Designing a helical minibinder against MobC

The surface covered here is a long, mostly helical stretch of the bacterial plasmid mobilization relaxosome protein MobC, where aliphatic and aromatic side chains lie among polar and charged ones. The binder is a 66-residue minibinder that lays two helices along it.

Target sequence: MENRKRNIQIRFWVTQNERDLIRRKMYMAKTNNMGAYLRKMAIDGIIANIDMTYQKEIFQEMHKIGVNVNQLAKVANTTGAATPDDIAEVKVMLDNLWKILKRDATQWLKEQ

Starting binder: MSEIEKKYEKRLELLKSFSGKVEELQKRLQSIVENDGSIEAREEIIEELKDAFEDFVSSYEELLNQ

Computed backbone of the complex, before any changes:
């Protein structure tokens, strides 16, 4: 019995249509190794899910900025009391957004 | 590889551009406040900020569709 680097099996059932779709995607990717393809797609799919998480965080932060800017516009229109410190809150939110974007870029570059 | 770097660089460039505009607007508002500038001048700065943010969001959304 040989010692194998890959010694853990993962099994799952597919429909014929699902199998045909997998084969079509493999053909478009110019590969015949289903194990390698599925391992890469499952691993890259996890990375894609992480990327969607960062996009969600980015849009949540953008929403906070939008709410803040709209509140500043209302204050400016009613009282005229807008100050540089009010803009500083927007700058803090942009710094957070910058950190999220840099983290996402670092993750992708690290995995290359 | 370079396509991934281009994707992230475009996102970072948009954010950098908007951040630069925010810094500019803050400095202009500071100057307006220090010189007892009108309420209308202050309001215009905030409307520019709102417009710049909306442009930033729209541009960012366009990048996601590429």
């Amino acid at each position: 019995m040989e010692n194998r680097k890959r010694n853990i099996q993962i099994r799952f059932w597919v429909t014929q249509n699902e199998r045909d779709l997998i084969r079509r995607k493999m053909y478009m990717a110019k590969t015949n190794n289903m194990g390698a393809y599925l391992r890469k797609m499952a691993i890259d799919g996890i990375i894609a899910n992480i990327d969607m998480t960062y996009q969600k965080e980015i849009f949540q932060e953008m929403h906070k900025i939008g709410v803040n800017v709209n509140q500043l516009a209302k204050v400016a229109n009613t009282t005229g009391a807008a100050t540089p410190d009010d803009i500083a809150e927007v700058k803090v939110m942009l710094d957070n957004l910058w950190k999220i974007l840099k983290r996402d870029a670092t993750q992708w570059l690290k995995e290359q | 590889m370079s396509e991934i770097e281009k994707k992230y660089e475009k996102r970072l460039e948009l954010l950098k551009s908007f951040s630069g505009k925010v810094e500019e607007l803050q400095k202009r508002l500071q100057s307006i406040v220090e010189n007892d500038g009108s309420i209308e001048a202050r309001e215009e700065i905030i409307e520019e900020l709102k417009d710049a943010f909306e442009d930033f969001v729209s541009s960012y959304e366009e990048l996601l569709n590429q």

All the structures and binding effects below come from computation, and it would take experiments to confirm them. Each round makes one mutation in the template, meaning the best binder so far, and is judged against it.

1. Tyrosine in place of Val33, on the binder's first helix, leaves predicted affinity about the same. Valine only grazes target Ala82 and Pro84, whereas the ring rests against Pro84. A firmer touch at this edge seems to add little, and the template stays.

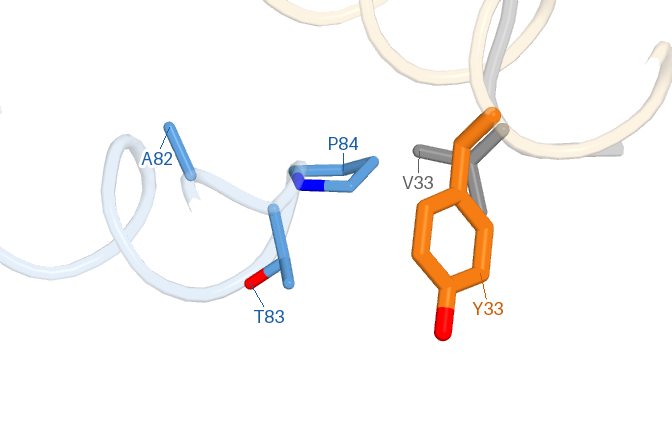
Binder Val33 (gray) and its tyrosine replacement (orange), with target Ala82, Thr83 and Pro84 (blue). In every panel, a dashed line is a polar contact in that particular model; the description keeps to bonds found in a majority of the models.

2. With phenylalanine in place of Leu64, on the second helix, the design ranks level with the template. The ring keeps leucine's contacts with target Gln55 and Phe59 and also reaches Met52. Either hydrophobic side chain appears adequate, so leucine remains.

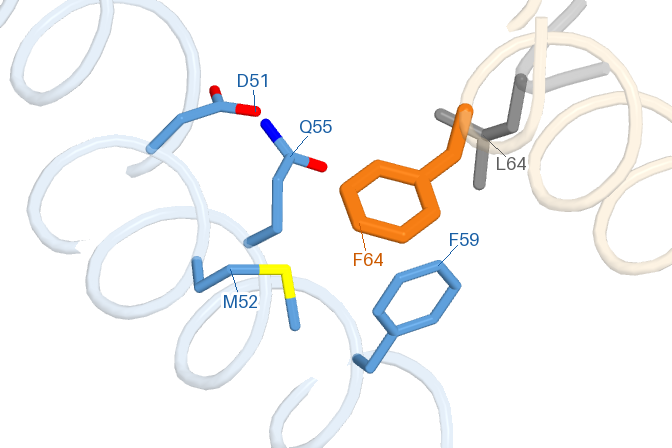
Phenylalanine in place of Leu64, near target Met52, Gln55 and Phe59.

3. Glutamate in place of Leu15, on the first helix, makes no real difference to predicted binding. However, the binder adopts another pose: leucine lay against target Leu97, Trp98 and Leu101, while glutamate meets Ile58, Glu61 and Met62. A charge may be unwelcome in the original hydrophobic patch, and a similar ranking can evidently hide a different interface. The mutation is not kept.

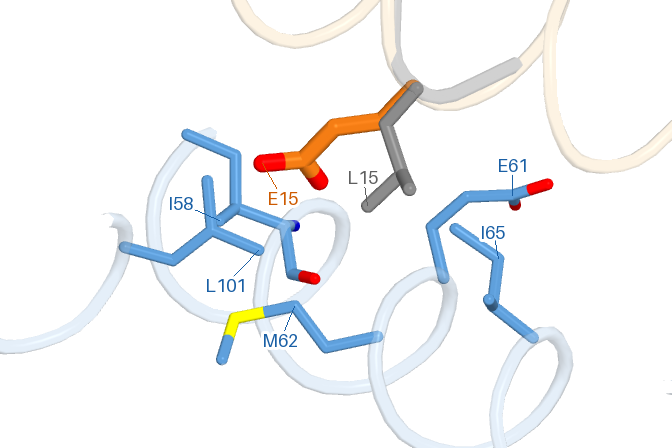
Glutamate in place of Leu15, with the old binder overlaid on the new pose, near target Ile58, Glu61 and Met62.

4. Valine in place of Ile46, on the second helix, gives a comparable predicted binder. The smaller side chain still touches target Leu72 and Ala73, trading Ala82 and Ile87 for Ala76. Both residues are branched and hydrophobic, which may explain the tolerance. Isoleucine stays.

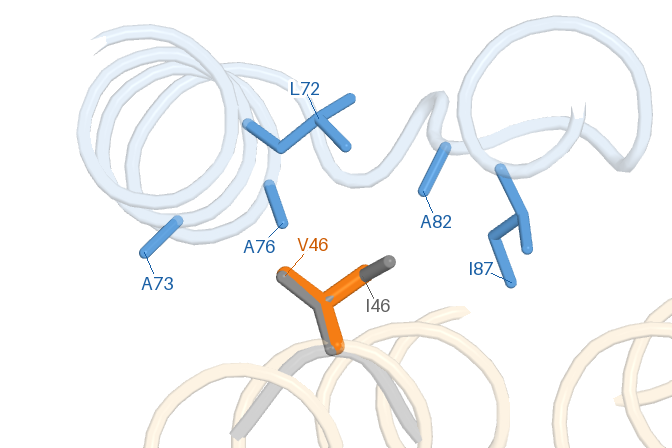
Valine in place of Ile46, among target Leu72, Ala73, Ala76, Ala82 and Ile87.

5. Leucine in place of Glu5, near the binder's N-terminus, brings neither a predicted gain nor a loss. Its contact moves from target Leu109 to Trp108. Leucine against an indole ring is reasonable chemistry, but it offers no evident advantage here and is dropped.

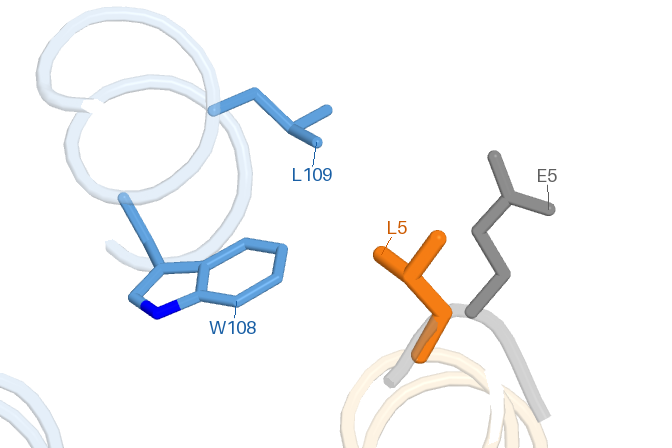
Leucine in place of Glu5, beside target Trp108 and Leu109.

6. Tyrosine in place of Arg11, on the first helix, ranks about the same. Arginine's salt bridge to target Asp51 disappears, and tyrosine lies against Trp108 in a changed pose. Because the whole binder moves, this does not show that the two interactions are interchangeable. Arginine is retained.

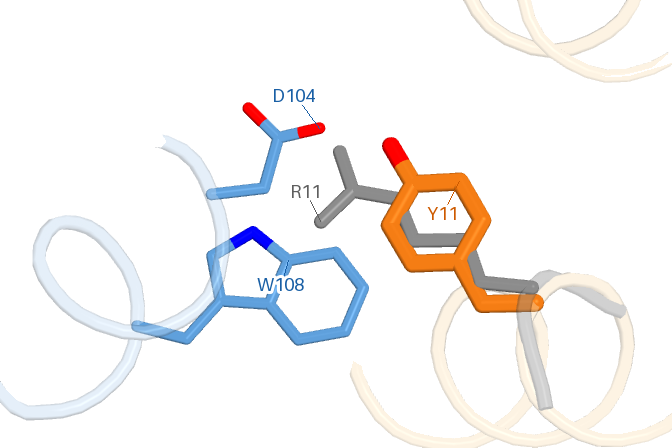
Tyrosine in place of Arg11, with the old binder overlaid on the new pose, near target Asp104 and Trp108.

7. With leucine in place of Lys7, on the first helix, predicted affinity is far higher. Neither side chain makes a consistent contact with the target. Elsewhere, binder Glu43 picks up target Asn77 and binder Glu61 loses target Phe59, which hardly explains so large an effect. Removing a charge or favoring the local helix might contribute, but that is conjecture. This design becomes the template.

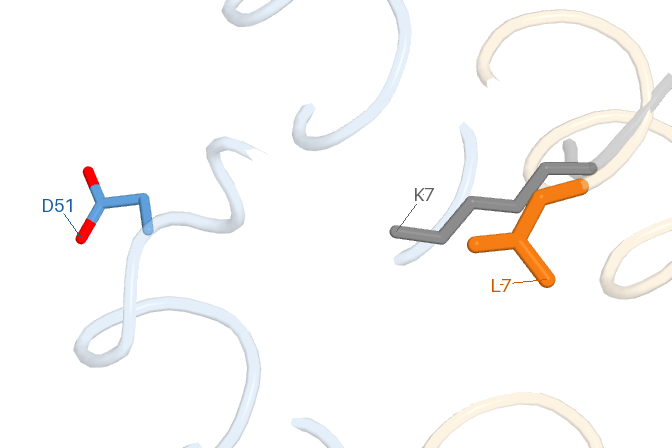
Leucine in place of Lys7, shown with target Asp51.

8. Leucine in place of Val22, on the first helix, makes a poorer predicted binder. Valine sits against target Lys91 and Leu94, whereas leucine ends up by Ile65, Asn68 and Val69 as the binder repositions. The longer side chain may not fit the original space, so valine stays.

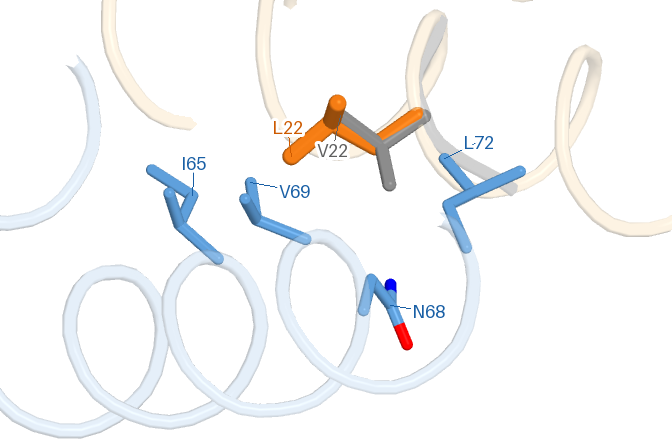
Leucine in place of Val22, with the old binder overlaid on the new pose, near target Ile65, Asn68 and Val69.

9. Phenylalanine in place of Tyr60, on the second helix, is predicted to bind about as tightly. Losing the hydroxyl removes a hydrogen bond to target Gln55. The ring stays on Ile58 and Met62 and exchanges Phe59 for Leu101, suggesting that aromatic packing matters more here than that bond. The template is unchanged.

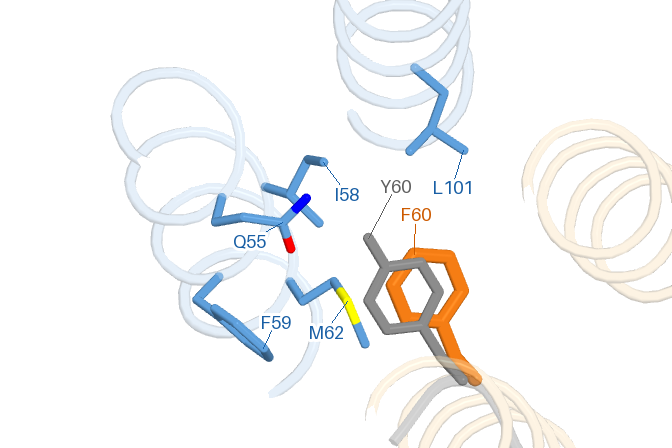
Phenylalanine in place of Tyr60, among target Gln55, Ile58, Phe59, Met62 and Leu101.

10. Valine in place of Ile4, early in the first helix, leaves the ranking essentially where it was. Both touch target Trp108, so trimming one carbon seems to matter little. Binder Glu43 also loses target Asn77, which argues against that contact as the source of the predicted gain in round 7. Valine is not adopted.

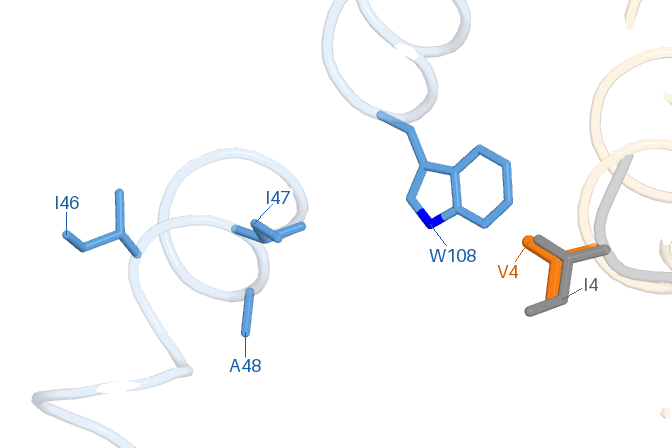
Valine in place of Ile4, near target Ile46, Ile47, Ala48 and Trp108.

11. Methionine in place of Leu15 is predicted to bind more weakly. It keeps target Leu97, Trp98 and Leu101 and adds Leu94, but nearby binder Leu12 loses its hold on target Leu101 and Lys102. The longer, more flexible chain may gain reach at its neighbor's expense. Leucine remains.

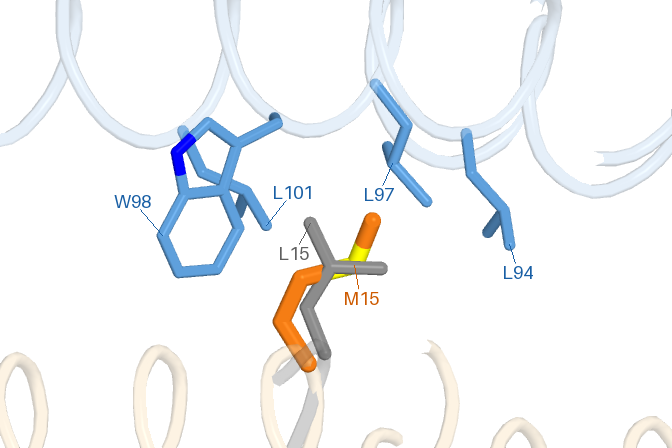
Methionine in place of Leu15, beside target Leu94, Leu97, Trp98 and Leu101.

12. Serine in place of Tyr8, on the first helix, produces a large predicted loss. Tyrosine spans target Asp104, Ala105 and Trp108, while serine touches Tyr54 in a different binding arrangement. The broad ring probably anchors this end of the binder in a way that a small polar group cannot. Tyrosine stays.

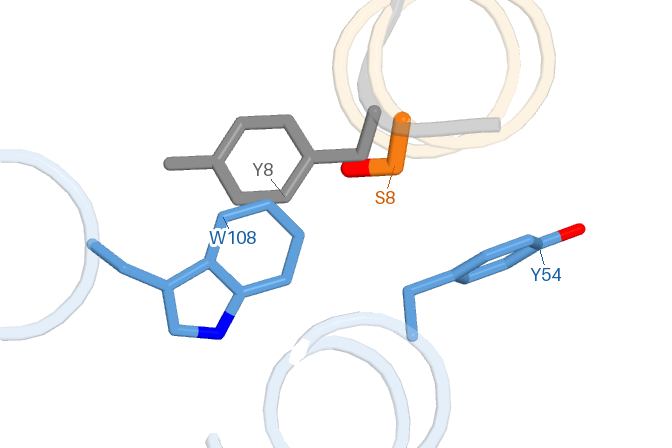
Serine in place of Tyr8, with the old binder overlaid on the new pose, near target Tyr54 and Trp108.

13. With valine in place of Ile45, on the second helix, predicted affinity holds steady. Either residue only brushes target Ile87, so there is apparently little interface to gain or lose by shortening it. The template carries on as before.

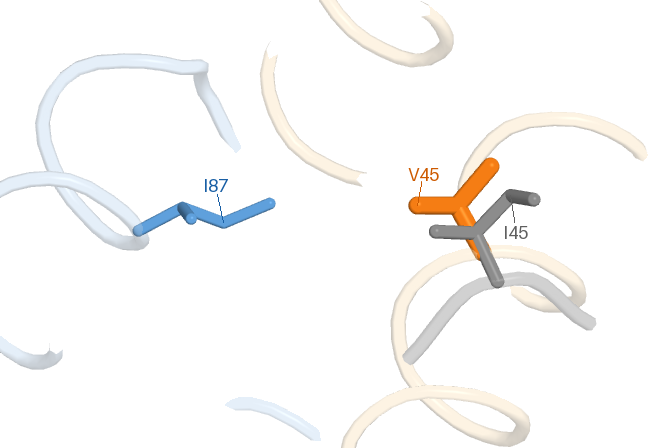
Valine in place of Ile45, beside target Ile87.

14. Lysine in place of Arg42, also on the second helix, ranks alongside the template. Both sit at the fringe of target Gly80 and Ala82. Keeping the positive charge at such a peripheral site plausibly changes little, and arginine is left in.

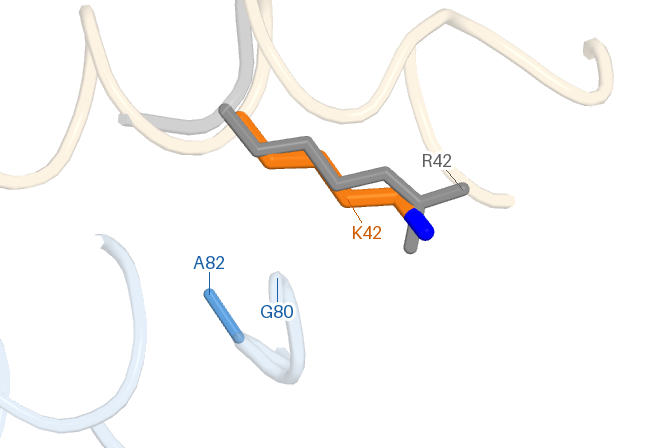
Lysine in place of Arg42, near target Gly80 and Ala82.

15. Tyrosine in place of Leu12, on the first helix, yields no clear predicted change. Leucine contacts target Trp98, Leu101 and Lys102, but tyrosine keeps only Trp98. Meanwhile, binder Tyr8 gains a hydrogen bond to target Asp104, and binder Arg11 reaches target Leu101. These shifts may cancel out, and the mutation is set aside.

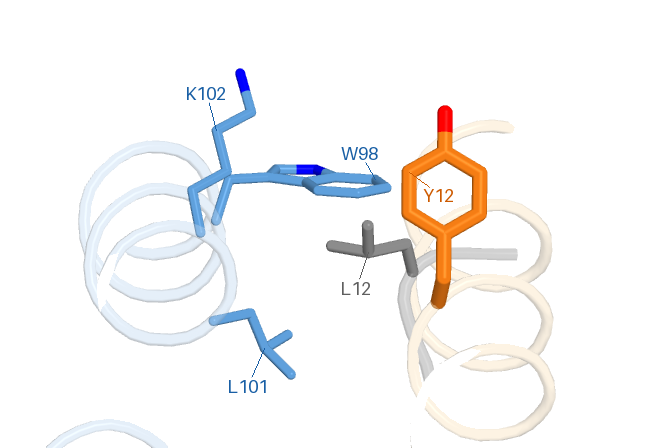
Tyrosine in place of Leu12, beside target Trp98, Leu101 and Lys102.

16. Histidine in place of Arg11 ranks lower. In this template, arginine forms a salt bridge with target Asp104. Histidine, shorter and mostly uncharged, finds no lasting partner, and the pose changes. The lost bridge may contribute, although tyrosine also gave one up without penalty on the earlier template, perhaps because it found another contact. Arginine stays.

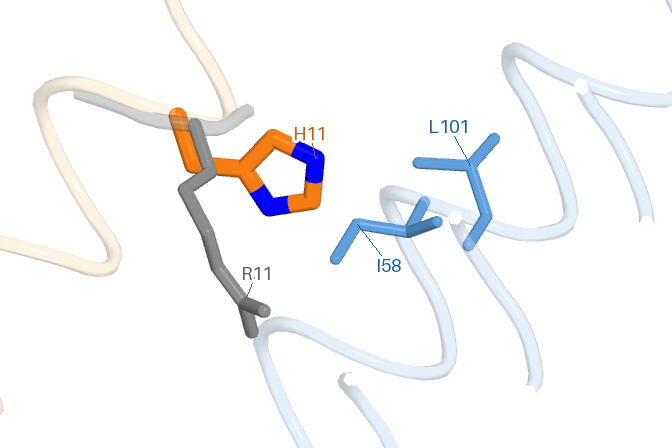
Histidine in place of Arg11, with the old binder overlaid on the new pose, near target Ile58 and Leu101.

17. Phenylalanine in place of Leu12 makes a better predicted binder. It preserves the contacts with target Trp98, Leu101 and Lys102 and extends to Ala105. Binder Tyr8 again gains its hydrogen bond to target Asp104, and binder Arg11 its contact with target Leu101. Since tyrosine brought those same side effects, the difference probably lies in how fully a ring without a hydroxyl settles into this largely nonpolar patch. Phe12 joins Leu7 in the template.

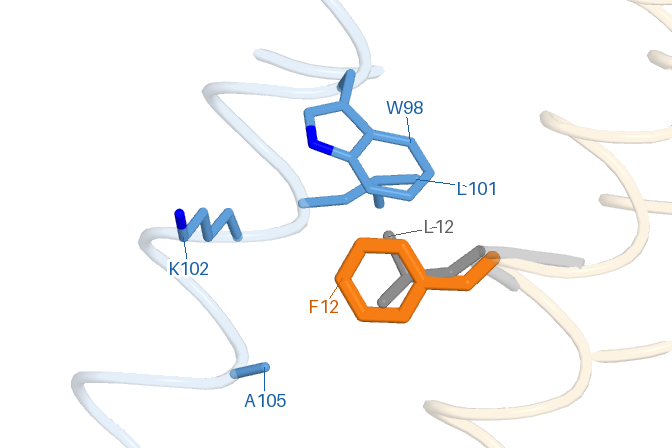
Phenylalanine in place of Leu12, among target Trp98, Leu101, Lys102 and Ala105.

18. With alanine in place of Ile4, the design is predicted to bind more tightly. Alanine still touches target Trp108, and binder Tyr8 now reaches target Leu101. A small side chain may let the helix settle closer, and alanine also favors helices more than beta-branched residues do. Either idea fits the neutral result for valine, which is still branched. Ala4 is carried forward.

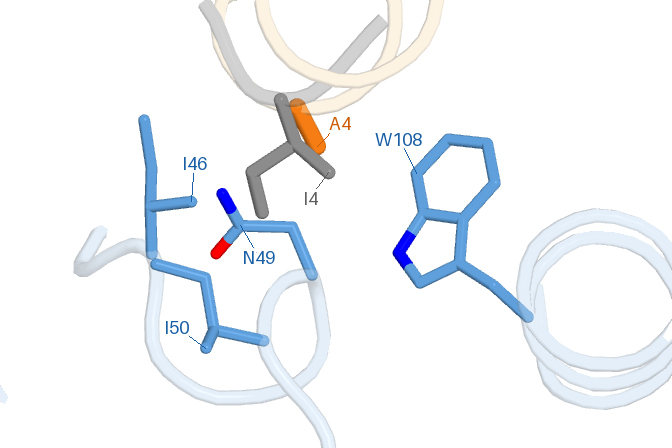
Alanine in place of Ile4, near target Ile46, Asn49, Ile50 and Trp108.

19. Isoleucine in place of Leu7 lowers predicted affinity. In the current template, leucine touches target Ile50, and so does its replacement. Binder Tyr8 and Arg11 both lose target Leu101, while Tyr8 gains target Ile50 and binder Leu15 gains Leu101. Branching next to the backbone may nudge the helix into a less favorable fit, so leucine is kept.

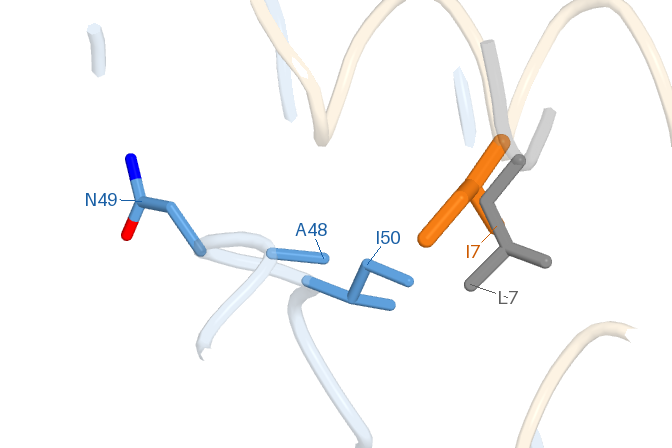
Isoleucine in place of Leu7, beside target Ala48, Asn49 and Ile50.

The best design overall is the template from round 18, with alanine in place of Ile4, leucine in place of Lys7 and phenylalanine in place of Leu12. It ranks far higher than the starting binder, and its interface is predicted with confidence.

Final binder: MSEAEKLYEKRFELLKSFSGKVEELQKRLQSIVENDGSIEAREEIIEELKDAFEDFVSSYEELLNQ

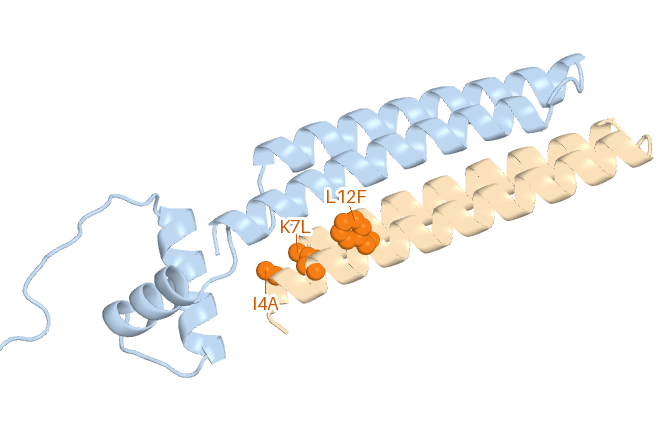
The whole final complex, with the target pale blue, the binder pale orange and the side chains that differ from the start as orange spheres.

Against MobC, the predictions favor a close fit between the early part of the binder's first helix and the target surface from Leu97 to Trp108. On the binder, that means a small alanine at position 4, leucine at 7 near target Ile50, and tyrosine at 8 to lie against target Trp108 and hydrogen-bond to Asp104. Arginine at 11 pairs with that same aspartate, phenylalanine at 12 covers the patch around target Trp98 and Leu101, and leucine at 15 continues the hydrophobic face. Farther along, compact valine suits position 22, beside target Lys91 and Leu94.

On the second helix, the predictions accept isoleucine or valine at 46, tyrosine or phenylalanine at 60, and leucine or phenylalanine at 64. Binder Phe53 and Phe56 lie against target Met62, and binder Gln26 hydrogen-bonds to target Lys91 and the backbone of Pro84, though no round tests these three positions.

The predictions disfavor serine at 8 most strongly, along with histidine at 11 and some apparently conservative choices: isoleucine at 7, methionine at 15 and leucine at 22. At those last three positions, hydrophobicity alone appears insufficient, and the favored side chain is the one whose shape preserves the pose and its neighbors' contacts.